Designing a small binder for a GNAT acetyltransferase

How does a small helical protein grip a site made largely of strands and a loop? On this GNAT family acetyltransferase from Beijerinckiaceae, exposed backbone groups need hydrogen-bond partners, nonpolar side chains need cover, and aromatic and charged residues lie close by. All structures and outcomes here are model predictions, untested by experiment.

Target sequence: MAQHEAPNQKSNGQMRYRLGPRGADVAMLADLWVAAWQAVVPQIDFAARRSWLIRCVADIEAQGGTTVCAYDSEEDAAGFFLLDLNRAYLEQIAIAPPLFGSGLARLLIGEAQRLCPEGLTLDVNADNLRALRFYEKAGFQRGEAGINPASGLATWRMHWPSPV

Starting binder: SSLEERAREALEEVVKYMEETGKVSPAAIKVLTKKFEKKMDEKSVDMEKLLEKLKEYLETGGDPDVWAEILKLLGIPVSNN

In silico complex, binder last:
């Protein structure tokens, strides 16, 4: 799950970033994803998982999911999310590391919420208090405890808006 | 029941293995054990299948596919990132 950064970032995402579909070459998004996760969890070799991400994008999109990118003024992808629309589940979100804390995560989450107005879920590592606070401020509520079987880490499933 | 007791014993062995190998964090072990007890109390899990998978997990040295099946049987939310 992509990291959320501190508040008070000056970003007018709709004025500075263009939200749109990914380009044909998923490899550039996989590189962004690797860079983002290496910055957050440097002890794991995310380069070795690059092809897994490429397959994940293909699989989710084949099932009706969508990939949305935020493009900067030079049309380079600054961040993206992968959304499983059938499950209303945010599968992946990644932000280019120089843009951590810029407000871009909030822009991307807002778009995912717009695409899933009936509800949206995601998972956050239970020890990532900063991400938990970010999602809570974005209107998510902490729900069920879970596990990431690959890492063996505990997670919280977050629900937006409140589960009924 | 004898089946429930055997499942509890198998879970204790799995937890010991997880603790000894460090493959699963202490926080995740708590999630696992709390959910196991809830499913036992509610009688809401296929006990024979769960026992089979717990034994298989030990026999395979923690096979990730078997691990995922155990989580599914217990209704534990799974994250894949």
């Amino acid at each position: 799950m992509a990291q959320h950064e501190a508040p008070n970032q000056k970003s007018n995402g709709q004025m500075r970033y263009r939200l749109g579909p990914r380009g044909a070459d998923v490899a550039m998004l996989a590189d962004l994803w690797v860079a983002a996760w290496q910055a957050v969890v440097p002890q794991i070799d995310f380069a070795a998982r690059r092809s897994w991400l490429i397959r994940c994008v293909a699989d989710i999109e084949a099932q009706g999911g969508t990939t949305v990118c935020a493009y900067d003024s030079e049309e380079d992808a600054a961040g993206f999310f992968l959304l499983d629309l059938n499950r209303a589940y945010l599968e992946q979100i990644a932000i280019a590391p120089p843009l951590f804390g810029s407000g871009l995560a909030r822009l991307l989450i807002g778009e995912a919420q717009r695409l899933c107005p009936e509800g949206l879920t995601l998972d956050v590592n239970a020890d990532n208090l900063r991400a938990l606070r970010f999602y809570e401020k974005a209107g998510f509520q902490r729900g069920e405890a879970g596990i990431n079987p690959a890492s063996g880490l505990a997670t919280w499933r977050m629900h937006w808006p409140s589960p009924v | 029941s004898s089946l429930e007791e055997r499942a509890r014993e198998a879970l204790e062995e799995v937890v010991k293995y997880m603790e000894e190998t460090g493959k699963v964090s202490p926080a995740a072990i708590k999630v696992l054990t709390k959910k196991f007890e809830k499913k036992m109390d509610e009688k809401s899990v296929d006990m024979e299948k769960l026992l089979e998978k717990l034994k298989e997990y030990l026999e395979t040295g923690g096979d990730p596919d078997v691990w995922a099946e155990i989580l599914k049987l217990l209704g534990i939310p799974v994250s894949n990132n």

Initially, the binder's A28 and V31 in helix 2, and W67 and L71 in helix 4, gather around the target's I147. The binder's S25 hydrogen-bonds to the target's G152, while its tail, from I76 onward, pairs backbone to backbone with I147. Each mutant is compared with the parent sequence, the best design so far, and mutated positions always belong to the binder.

Problem: What happens with V to I at position 31 and M to E at position 47?

Solution: Predicted affinity is essentially unchanged, and the parent stays. I31 keeps the target's A145 and I147 and trades G146 for A154, suggesting room for one extra carbon. Position 47, in helix 3, has no lasting target contact either way.

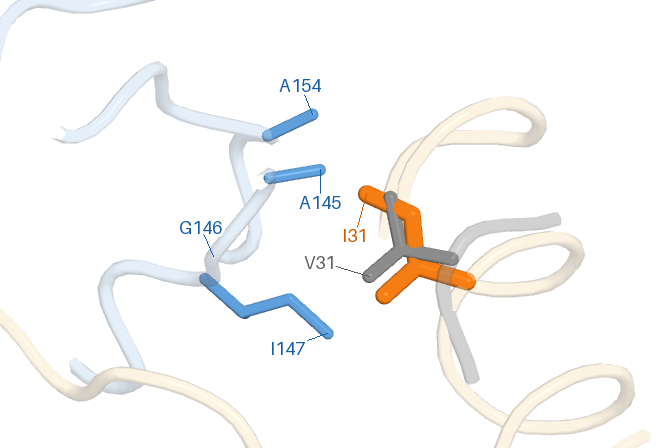
V to I at position 31 beside the target's A145, G146, I147 and A154, with the old side chain gray, the new one orange and target residues blue. Here and below, any dashes link polar atoms that lie close in one sampled model; the text goes by what most predictions agree on, which may be fewer bonds.

Problem: How about V to A at position 31 with L to R at position 71?

Solution: This mutant is far inferior by the score, with no reliable docked structure. Shrinking V31 probably uncovers the target's A145 to I147, while arginine brings charge to where leucine covered I147 and P149. Either could be responsible.

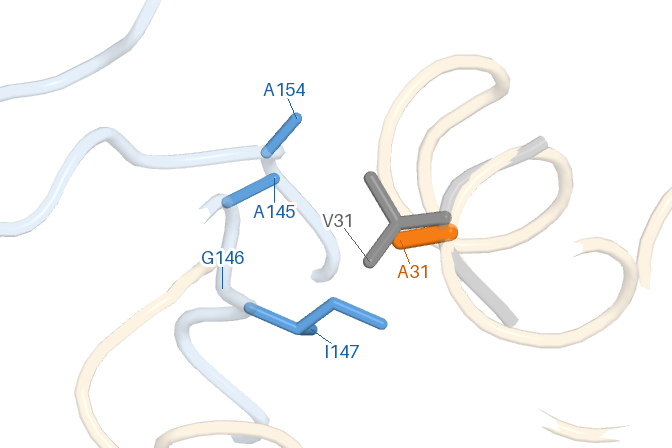
V to A at position 31, overlaid on the parent's pose, near the target's A145, G146 and I147.

Problem: What follows from V to Q at position 31 and N to R at position 80?

Solution: Binding is predicted to weaken greatly, and the binder's placement becomes uncertain. In the tail, N80 only grazed the target, around W52 and Q92. V31 lay against a nonpolar patch that may suit a long, polar glutamine poorly, though the mutations are not separated.

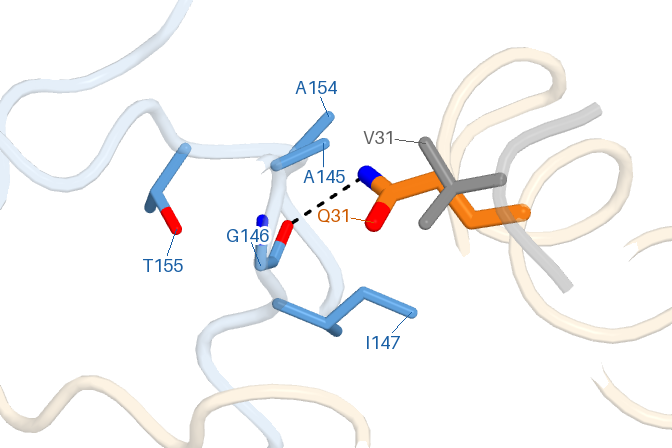
V to Q at position 31 with the target's A145, I147 and A154.

Problem: Consider L to V at position 32 and L to F at position 71. How do they fare?

Solution: The mutant is a much poorer predicted binder, without a trustworthy pose. L32, in helix 2, only brushed the target's I147, whereas L71 rested on I147 and P149. Both replacements are hydrophobic, so shape or the binder's own packing may be the issue.

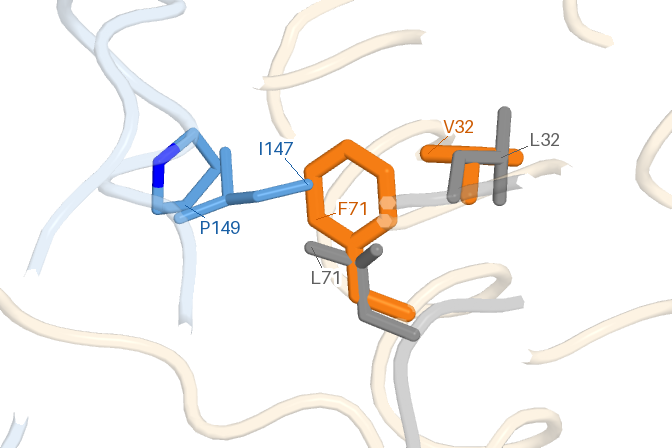
L to V at position 32 and L to F at position 71, with the target's I147 and P149.

Problem: What do V to T at position 31 and S to Y at position 79 do?

Solution: They are predicted to strengthen binding, and this mutant becomes the parent. T31, branched like valine, holds the target's A145 and I147 but loses G146. Y79 retains the target's D123 and the backbone pairing with I147, while its ring reaches W37 and T155. That extra coverage may help, although neither mutation is tested alone.

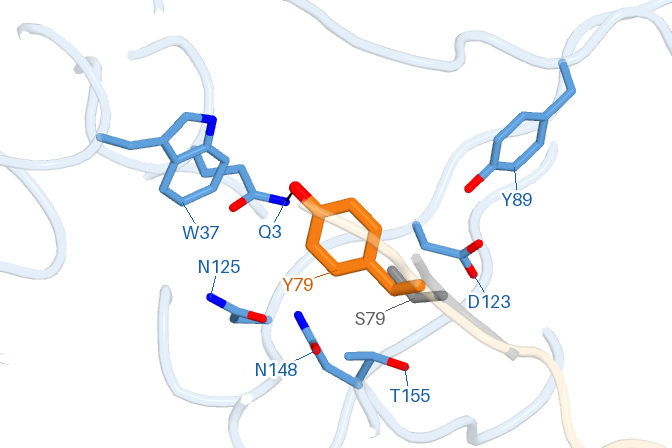
S to Y at position 79 among the target's W37, D123, N148 and T155.

Problem: And T to Y at position 31 with V to L at position 78?

Solution: Predicted affinity is much lower, and no dependable complex emerges. T31 sat against the target's A145 and I147, and V78, in the tail, against P149. Both side chains grow, so crowding is plausible, especially from the tyrosine ring.

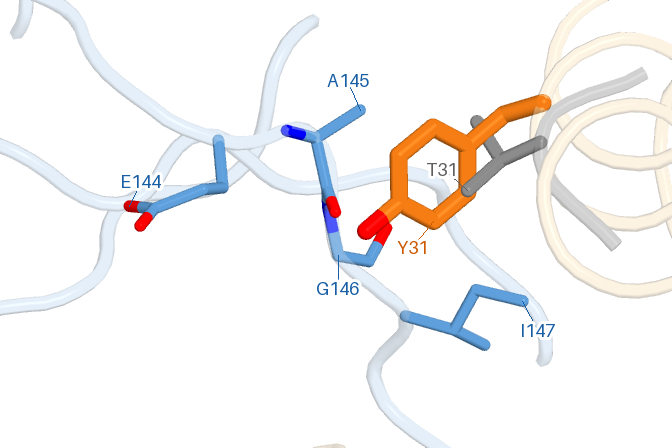
T to Y at position 31, overlaid on the parent's pose, beside the target's E144 to I147.

Problem: What comes of S to L at position 25 and L to K at position 71?

Solution: The mutant is expected to be a far weaker binder, and the model cannot place it with confidence. Leucine lacks the hydroxyl that the loop residue S25 offered to the backbone of the target's G152. Lysine, meanwhile, may be too polar to cover the target's I147 and P149.

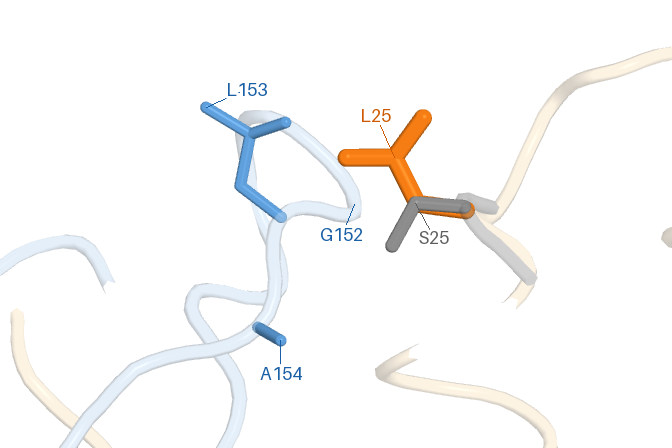
S to L at position 25, overlaid on the parent's pose, near the target's G152, L153 and A154.

Problem: How does the binder respond to K to R at position 23 and S to I at position 25?

Solution: It is greatly inferior by the score, with an unresolved binding mode. Loop residue K23 hardly met the target's S151 and G152, and arginine preserves its charge. Suspicion therefore falls on isoleucine, which is bulkier than serine and has no side-chain hydrogen bond for the target's G152.

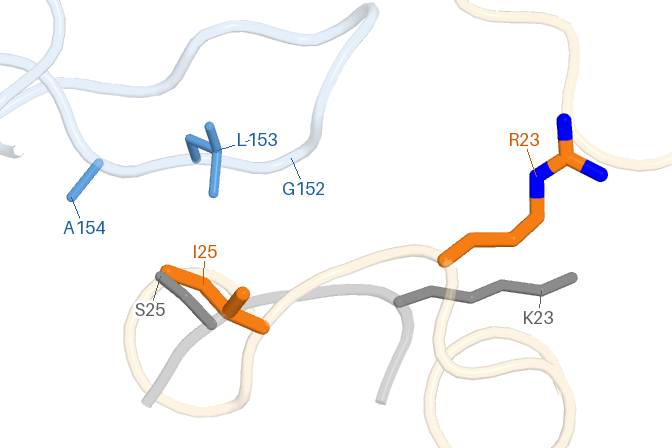
K to R at position 23 and S to I at position 25, with the target's G152, L153 and A154.

Problem: What about I to L at position 76 and Y to H at position 79?

Solution: Predicted affinity drops sharply, leaving no credible pose. I76 lay on the target's G146 and I147, and leucine's different branching may fit less well. Histidine could also give up tyrosine's contacts with the target's W37 and T155. The cause remains open.

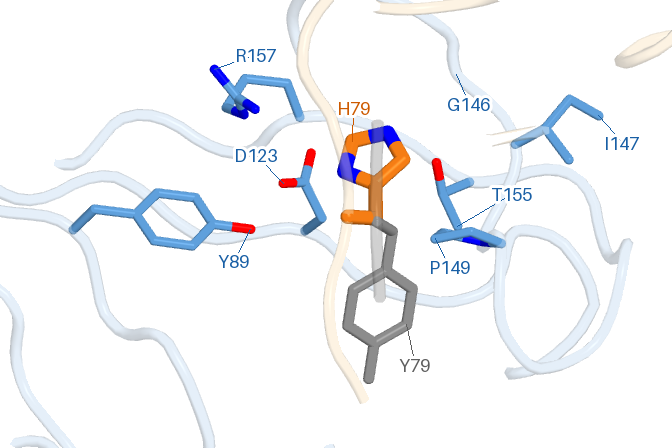
Y to H at position 79 with the target's Y89, D123 and T155.

Problem: Take P to M at position 64 and Y to K at position 79. What results?

Solution: This is a better predicted binder, and both mutations are carried forward. In helix 4, M64 reaches the target's P149, where proline made no lasting contact. K79 keeps the target's W37, D123 and T155 and the pairing with I147. It drops a hydrogen bond to N148 but adds packing on V124 and a hydrogen bond to the backbone of D123. Lysine's long chain and positive tip plausibly suit this aromatic and acidic spot, though methionine may contribute too.

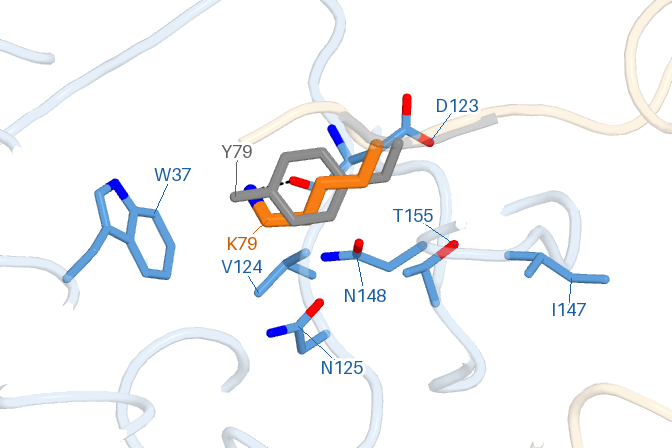
Y to K at position 79 among the target's W37, D123, V124 and T155.

Problem: What is the effect of A to Q at position 28 and W to Y at position 67?

Solution: The pair is predicted to weaken binding, so the parent stays. Q28 loses the target's A154 and hydrogen-bonds to the backbone of G152, while the binder's S25 loses its bonds there, as though displaced. Y67 still touches the target's P149 but gives up tryptophan's hydrogen bond to it and the contact with I147. A new salt bridge from the binder's D65 to the target's R49 apparently cannot compensate.

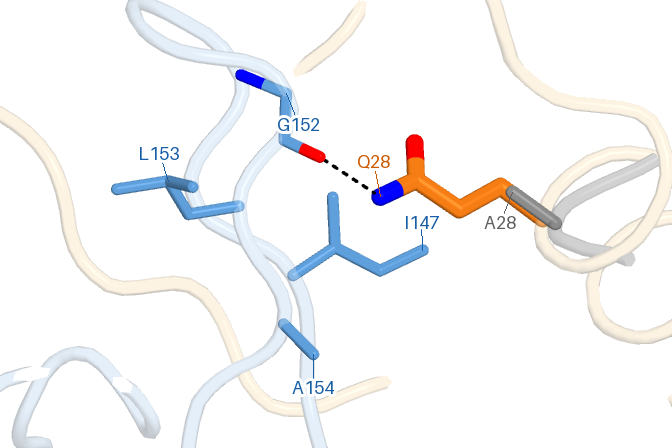
A to Q at position 28, with the parent overlaid on the mutant's pose, beside the target's I147, G152 and A154.

Problem: Where do K to S at position 79 and N to Y at position 81 lead?

Solution: The mutant is about level by the score and is not adopted. S79 keeps the target's D123 and the I147 pairing but loses W37, V124, T155 and the hydrogen bond to D123. At the tail's tip, Y81 retains asparagine's contacts with the target's W37 and F46 and adds others, including W33 and S151. Gains and losses may cancel.

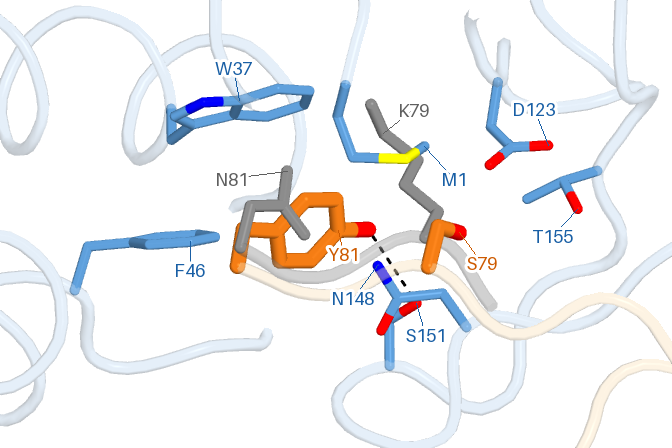
K to S at position 79 and N to Y at position 81, with the target's W37, F46, D123 and S151.

Problem: How do W to L at position 67 and N to R at position 80 perform?

Solution: Predicted affinity is higher, making this the new parent. L67 keeps the target's P149 but loses I147 and the hydrogen bond. R80, like N80 in the parent, rests on the target's W52 and hydrogen-bonds to Q92 through its backbone. The binder's V24 and A68 newly touch the target's G152 and P149, respectively, hinting at closer seating, but the contacts do not clearly explain the gain. Arginine at position 80 is evidently not enough to sink a design, as its earlier pairing with Q31 might have suggested.

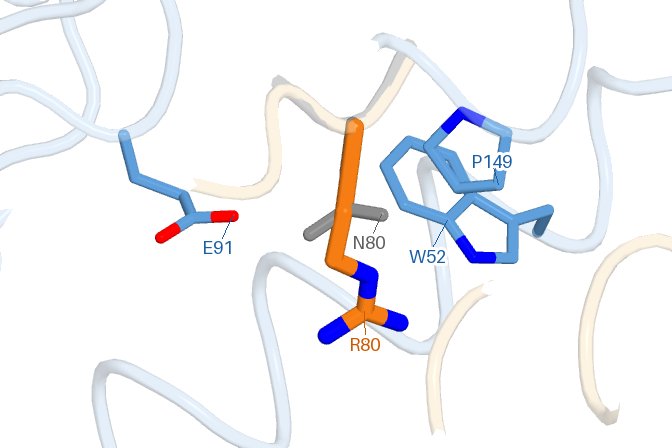
N to R at position 80 near the target's W52, E91 and P149.

Problem: What happens with V to R at position 24 and R to Q at position 80?

Solution: This mutant is expected to be a much weaker binder. R24 loses valine's loop contact with the target's G152, while Q80 preserves the contacts with W52 and Q92. Losing positive charge near the target's E91 might matter, but the contacts alone do not explain so large a fall.

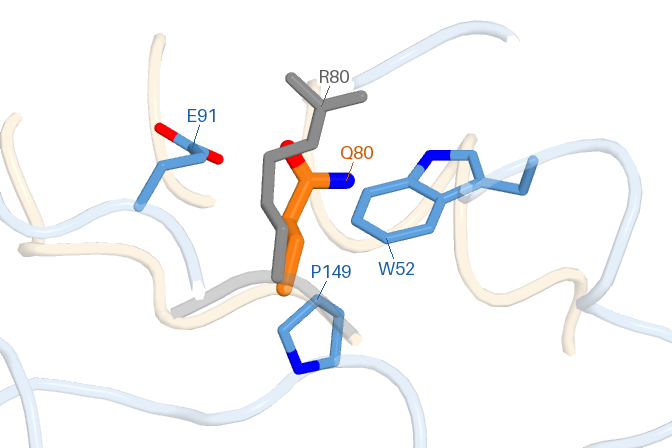
R to Q at position 80 near the target's W52, E91 and P149.

Problem: How about S to T at position 25 and I to Y at position 76?

Solution: The mutant is far inferior by the score, and its docking is unreliable. Threonine keeps a hydroxyl, but its extra methyl may crowd the target's G152. Tyrosine may be too large for isoleucine's place on the target's G146 and I147.

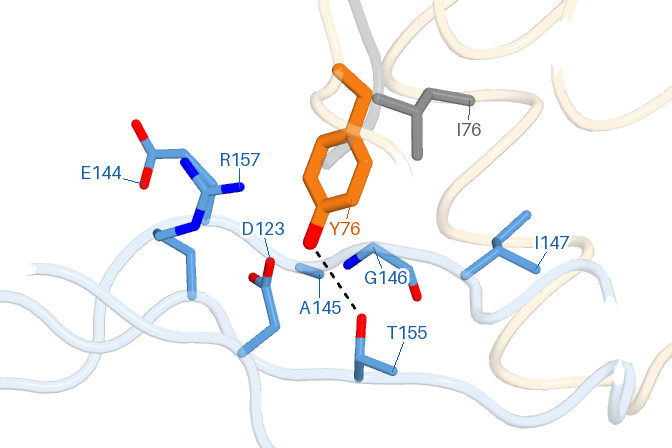
I to Y at position 76 with the target's A145, G146, I147 and R157.

Problem: What follows from L to W at position 71 and V to I at position 78?

Solution: Binding is predicted to weaken markedly, with no convincing pose. L71 and V78 both touched the target's P149, and L71 also covered I147. Enlarging both may overfill that space, with tryptophan the likelier cause.

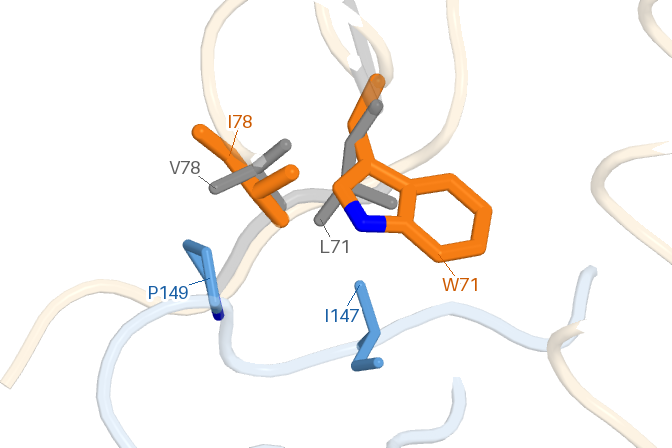
L to W at position 71 and V to I at position 78, with the target's I147 and P149.

Problem: What do K to L at position 23 and L to W at position 32 do?

Solution: They give a far poorer predicted binder that cannot be positioned reliably. Both original residues only skimmed the target, so lost contacts explain little. Tryptophan might disturb the packing of the binder's own helices.

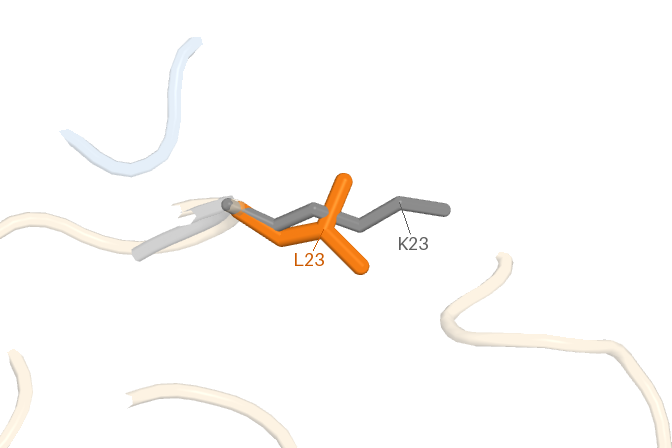
K to L at position 23, overlaid on the parent's pose, with no target residue close enough to draw.

The best design overall carries T31, M64, L67, K79 and R80. It is far superior to the start by the score, and its interface is predicted with confidence.

Final binder: SSLEERAREALEEVVKYMEETGKVSPAAIKTLTKKFEKKMDEKSVDMEKLLEKLKEYLETGGDMDVLAEILKLLGIPVKRN

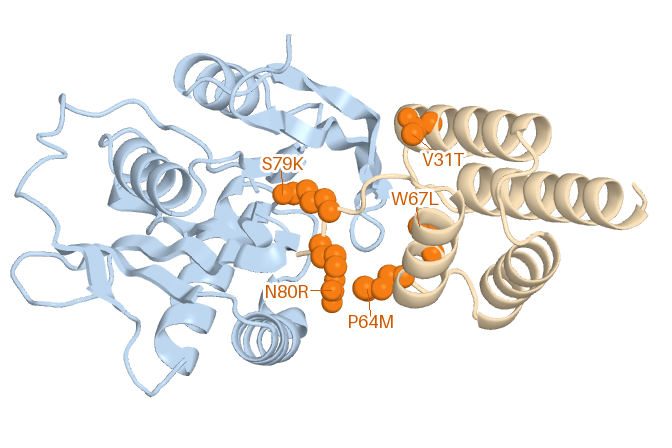
The final complex, with the target pale blue, the binder pale orange and side chains that differ from the start as orange spheres.

The predictions favor close nonpolar packing around the target's I147 and P149. On the binder, that means a small A28, a compact, branched residue such as threonine at 31, and aliphatic L67, L71, I76 and V78, with M64 reaching the target's A150. They also favor the binder's V24 and S25 against the target's G152, and backbone pairing of P77 and K79 with the target's I147. Further along the tail, lysine at 79 suits the target's W37 and D123, R80 lies on its W52, and N81 meets its W37 and F46.

The predictions argue against larger residues at binder position 25, charges or rings at 71, and alanine, glutamine or tyrosine at 31. They also urge caution at 23, 24, 28, 32, 76 and 78. Because every mutation came with a partner, these preferences remain inferences.